Student: The target is a GntR family transcriptional regulator from Pseudomonadota.

Target sequence: MPGSTQFLDTSALPVVRMPAMPSSAAQIEQWLADMETLMQAGQVFVLLYERLPEPGERGDPDGRKKTVLWLKAHREAFGAHCRGMVLLCGDANALPHVQAMLEPLEKAYRVPVRVACSAEQARSCALQLVGAS

Starting minibinder: MSEEEVKKEIIKFLFKEADKGDDSGFVPFFLEKFLMEGPEALLKDLEDFYNAIKDDDPEIGKDVKEIIKFVKKMLKKL

Tutor: All structures here, and all verdicts on binding, are computed rather than measured.

Student: Is the binder variant F29Y/D57E likely to strengthen binding?

Tutor: No, it probably weakens it greatly. Binder F29 touches the target's R64, V68, A108 and Y109, whereas Y29 keeps only R64, perhaps because its hydroxyl suits this largely nonpolar patch poorly. D57E also loses a salt bridge to target K72, so either replacement could be responsible. The starting design remains the baseline.

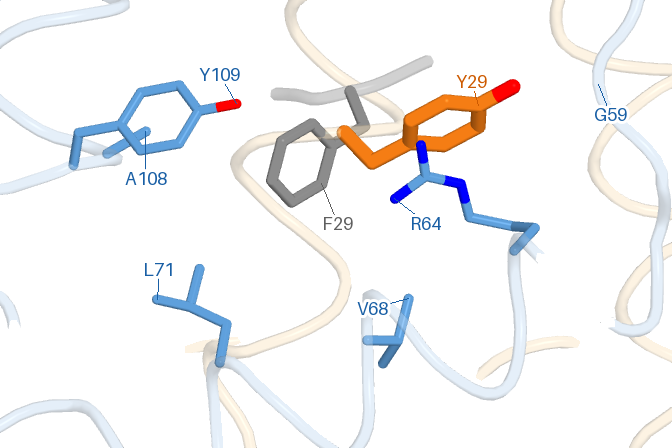
F29Y near target R64, V68, A108 and Y109, with the old side chain gray, the new one orange and target residues blue. Dashes in these pictures mark polar contacts in a single prediction; the text goes by what most predictions agree on, which may be fewer bonds.

Student: Is P28A/E37D likely to make the binder stickier?

Tutor: Yes, likely stickier. Binder A28 keeps proline's contacts with target P104 and A108 and adds K107. The shorter D37 still rests on target P55 and hydrogen-bonds to the G56 backbone, while binder K33 gains a hydrogen bond to the target's E57 backbone. Alanine may suit the binder's second helix better, though its effect is not isolated. Both replacements enter the baseline.

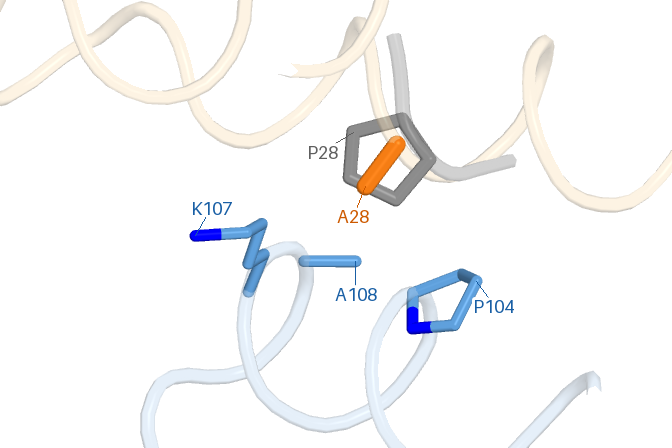
P28A beside target P104, K107 and A108.

Student: My colleague thinks S24A/D45M binds more poorly than the baseline. Is that true?

Tutor: Yes, the prediction agrees. Binder position 24 has no stable contact either way. In the third helix, D45M trades a salt bridge with target R58 for packing against R64, which may be a poor exchange in this setting, although S24A could also contribute.

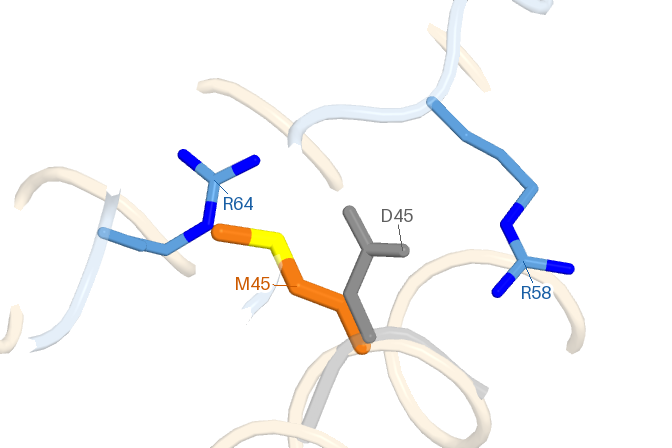
D45M with target R58 and R64.

Student: What does D19E/K44E do to the interaction?

Tutor: It is predicted to loosen it. Binder E19 keeps the salt bridge to target K107 and adds packing there. K44E removes a positive charge near target R58, seemingly helpful, but gives up most of that contact. The contacts do not clearly explain the decline.

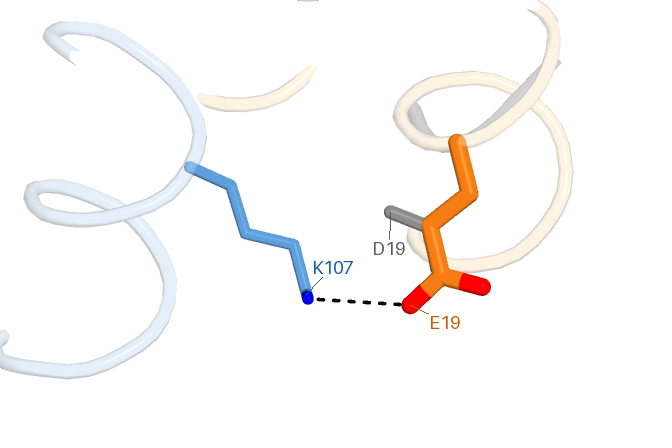
D19E next to target K107.

Student: Does F29G/L31I/F49Y/I53R favour or disfavour binding?

Tutor: It strongly disfavours predicted binding, and no reliable bound arrangement emerges. In the baseline, binder F29, F49 and I53 cover the target helix bearing R64, K65, V68 and L69, while binder L31 meets target P104. Removing a ring and bringing arginine near target K65 could both hurt, but these remain guesses.

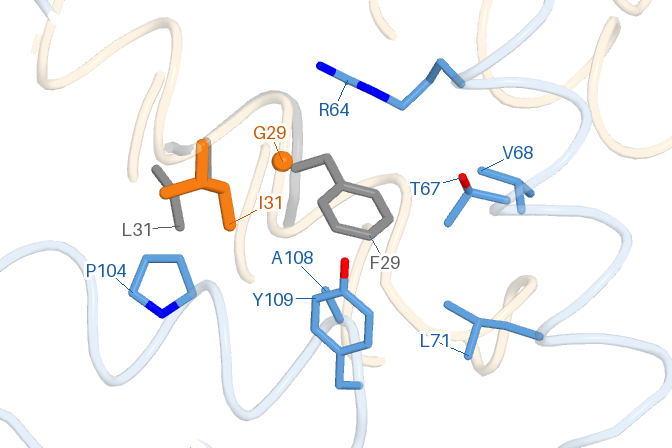
F29G and L31I, with the variant laid onto the earlier pose, near target R64, V68, P104 and Y109.

Student: Does D23T/D48L give the target a stronger partner than the baseline?

Tutor: No, a much weaker one is expected. Binder T23 loses the contact with target K72, and L48 still touches target P61 but cannot replace aspartate's salt bridge to R58. Binder D22 also loses its backbone hydrogen bond to target R110. Acidic side chains may suit these basic surroundings better.

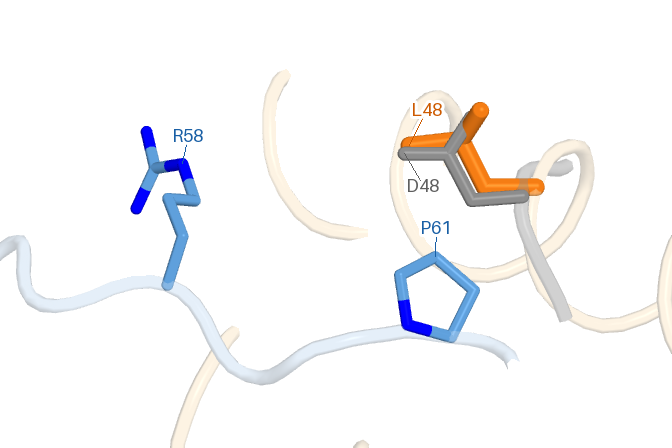
D48L beside target R58 and P61.

Student: Is F15W/F49W likely to strengthen binding?

Tutor: No, it probably weakens it sharply. Binder W15 adds target P104 to its neighbours, and W49 retains target R64, K65 and V68. Elsewhere, binder K44 and D57 lose packing on target R58 and L69 respectively. The bigger rings may disturb the fit, but the contacts hardly explain so large a drop.

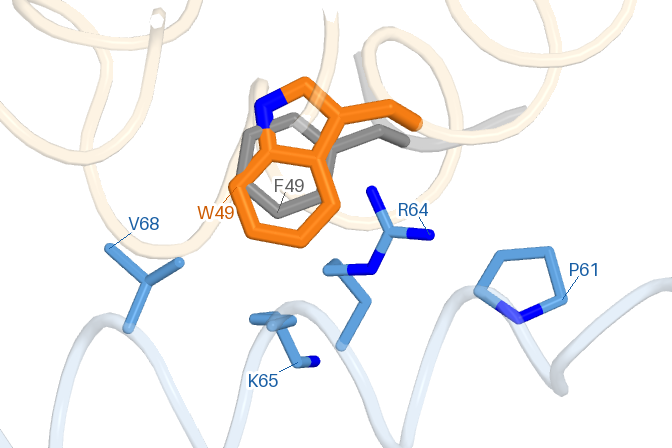
F49W against target P61, R64, K65 and V68.

Student: Would K33A/F49V make the binder stickier?

Tutor: No, likely far less sticky. Binder A33 cannot make lysine's hydrogen bond to the target's E57 backbone. Where binder F49 lies across target R64, K65 and V68, valine only grazes P61 and R64, so it seems too short to cover this helix.

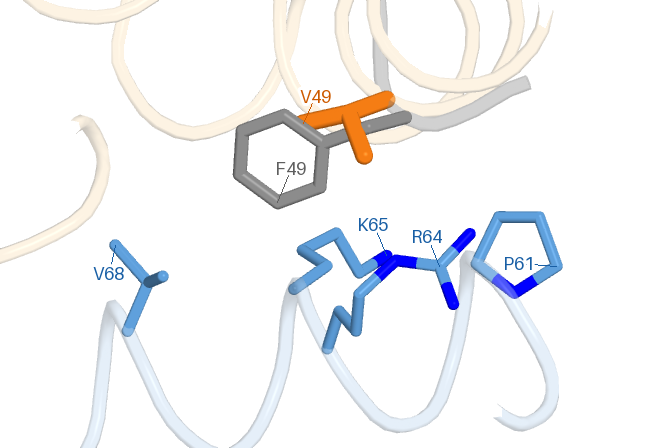
F49V against target P61, R64, K65 and V68.

Student: Is my colleague right that F15P/E32K/K33S/M36F binds more poorly than the baseline?

Tutor: Yes, much more poorly, as modelled. Binder K32 hydrogen-bonds to the backbone of target E54 and E57, and F36 reaches target A94 and H97. However, binder S33 loses its predecessor's hydrogen bond, P15 makes little contact, and A28 leaves target K107 and A108. Proline may also distort the binder's first helix.

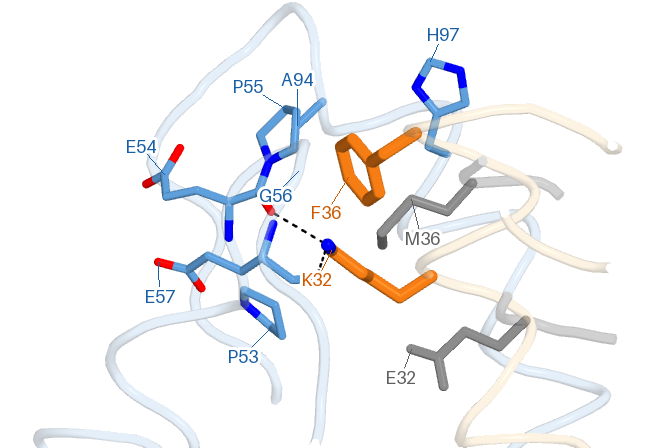
M36F and E32K near target E54, P55, E57, A94 and H97.

Student: Tell me what D22S/F30L does to the interaction.

Tutor: It probably loosens it. Binder S22 makes backbone hydrogen bonds with target R75 and R110 but lacks aspartate's salt bridge to R110. F30L removes a faint contact with target R64. The lost charge may matter, as may altered packing within the binder.

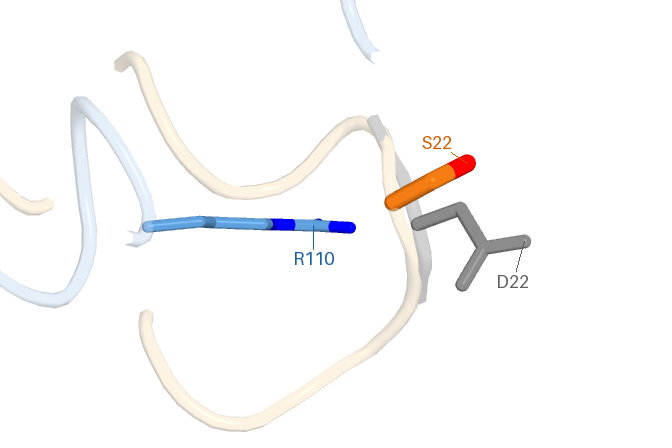
D22S next to target R110.

Student: Would you say F29M/I53Q favours or disfavours binding?

Tutor: It is computed to disfavour binding heavily, leaving the binder's placement too uncertain to read new contacts. Binder F29 and I53 normally cover nonpolar target residues including V68, L69 and L71. Flexible methionine and polar glutamine may be poor substitutes there.

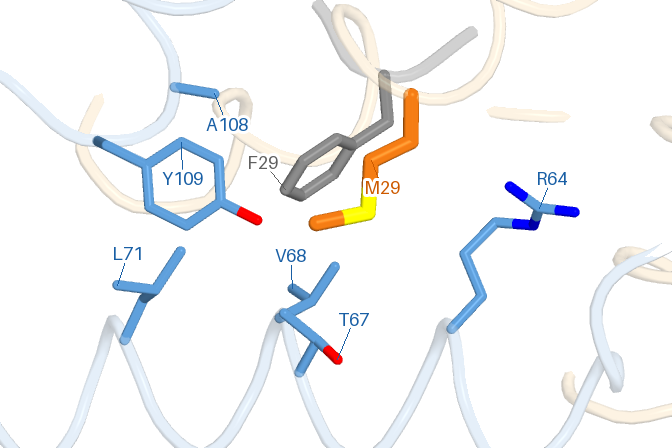
F29M among target R64, V68, L71, A108 and Y109.

Student: Could you check whether A18R/D23Q/F30S/L31N makes a stronger partner?

Tutor: The prediction is a far weaker one. Binder R18 and N31 find no lasting contact and Q23 only brushes target K72, although S30 meets target R64. Binder A28 also loses target P104, K107 and A108. Making positions 30 and 31 polar plausibly unsettles the binder's second helix.

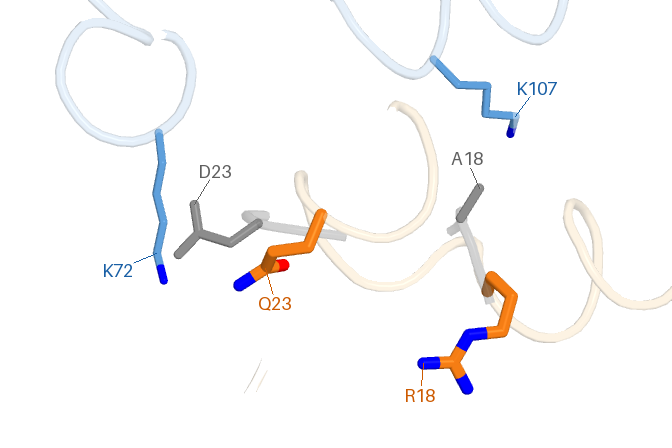
D23Q and A18R with target K72 and K107.

Student: Is F15Y/G21P/E32Y/D45M likely to strengthen binding?

Tutor: Yes, likely. Where binder E32 touches only target M101, Y32 also reaches P53, H97 and V98 and hydrogen-bonds to the P53 backbone. Binder Y15 moves from target E103 and K107 to P104, bonding to the A100 backbone. Tyrosine seems suited to both sites, offering a ring for packing and a hydroxyl for exposed backbone.

G21P shifts a backbone hydrogen bond from target R110 to R75, and binder M45 packs against target R58 instead of forming a salt bridge. D45M also appears in an earlier losing variant, so it may just be a passenger. No single replacement can be credited, and all four enter the baseline.

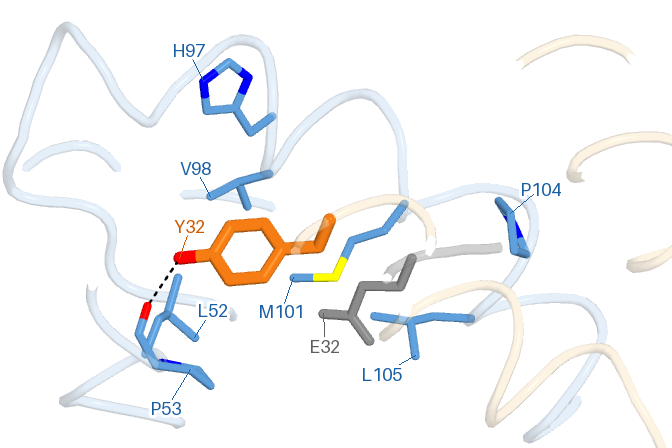
E32Y among target P53, H97, V98 and M101.

Student: Is S24L/A28P likely to make this baseline stickier?

Tutor: No, likely less sticky. Binder S24 now sits against target K107 and A108, hydrogen-bonding to the latter's backbone, whereas leucine lies on V68 and K72. Binder P28 keeps alanine's contacts, but D22 loses its salt bridge to target K72. This suggests that the helix settles into a less favourable position.

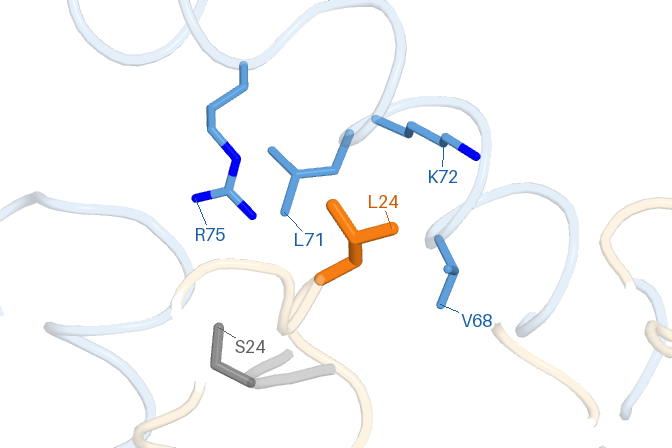
S24L, with the old binder laid onto the new pose, near target V68, L71, K72 and R75.

Student: My colleague expects P21T/A28I to bind more poorly. Do you agree?

Tutor: Yes, that is the prediction. Binder I28 adds target M101 and Y109 to its contacts, but T21 loses the backbone hydrogen bond to target R75, and binder D22 switches its salt bridge from target K72 to R110. Extra bulk may gain local contact at the expense of the neighbouring fit.

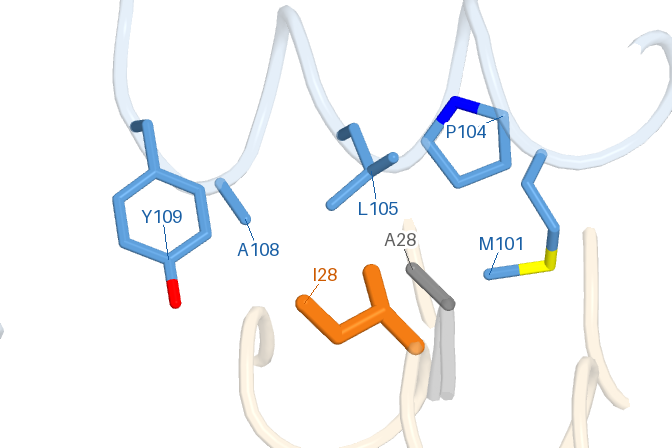
A28I among target M101, P104, L105 and Y109.

Student: How does D22Q/Y32H affect the interaction?

Tutor: It is expected to loosen it. Neutral binder Q22 loses the salt bridge to target K72. Binder H32 still touches target P53, H97 and M101, but misses V98 and the backbone hydrogen bond, probably because it lacks tyrosine's reach. Either loss could account for the result.

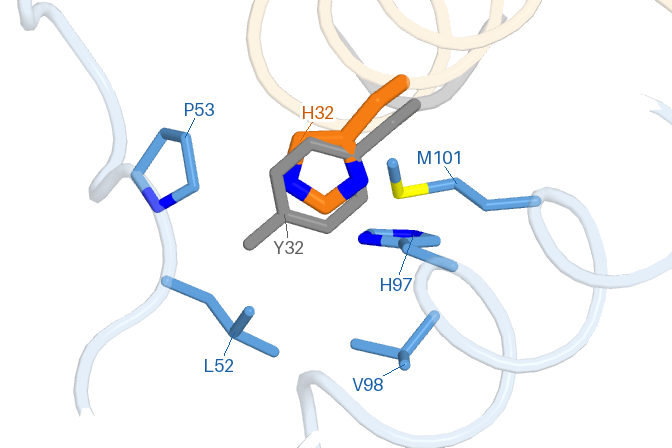
Y32H among target P53, H97, V98 and M101.

Student: Does G25L/F29W favour or disfavour binding?

Tutor: It favours predicted binding. Binder G25 scarcely reaches target A108, while L25 nestles against T67, V68, L71, A108 and Y109. Binder W29, a helical turn away, keeps target R64 and exchanges P53 for T67 and V68. Leucine appears to fill much of the patch that F29 covers in the starting design, though the two replacements are not separated. Both are kept.

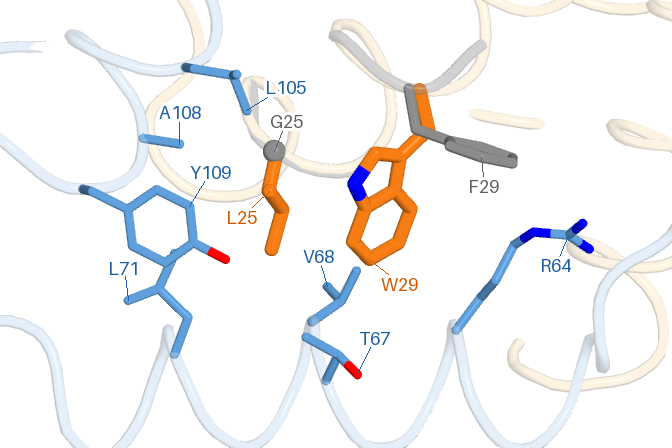
G25L and F29W against target R64, T67, V68, L71, A108 and Y109.

Student: Which design is best overall?

Tutor: That last variant, which is predicted to bind far better than the start. It carries F15Y/G21P/G25L/P28A/F29W/E32Y/E37D/D45M.

Final sequence: MSEEEVKKEIIKFLYKEADKPDDSLFVAWFLYKFLMDGPEALLKMLEDFYNAIKDDDPEIGKDVKEIIKFVKKMLKKL

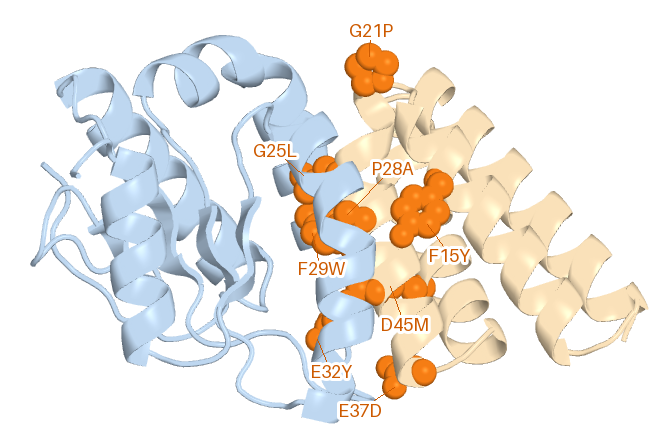
The whole final complex, with the target pale blue, the binder pale orange and side chains that differ from the start as orange spheres.

Student: So what does this target want from a binder?

Tutor: The predictions favour a hydrophobic centre, with binder L25, W29, F49 and I53 covering the target helix from R64 to L71, and L25 also reaching target A108 and Y109. They favour a small alanine at binder position 28, facing target P104, and tyrosines at 15 and 32 that combine packing with hydrogen bonds to the target backbone. Around the edge, acidic binder D19, D22, D56 and D57 pair with target lysines, while binder K33 and D37 bond to the target loop at E57 and G56.

Since replacements always come in groups, the warnings are tentative. The predictions argue against glycine, methionine or tyrosine at binder position 29, replacing F49, polar residues at 31 or 53, proline or isoleucine at 28, and removing the negative charge at 22 or 48.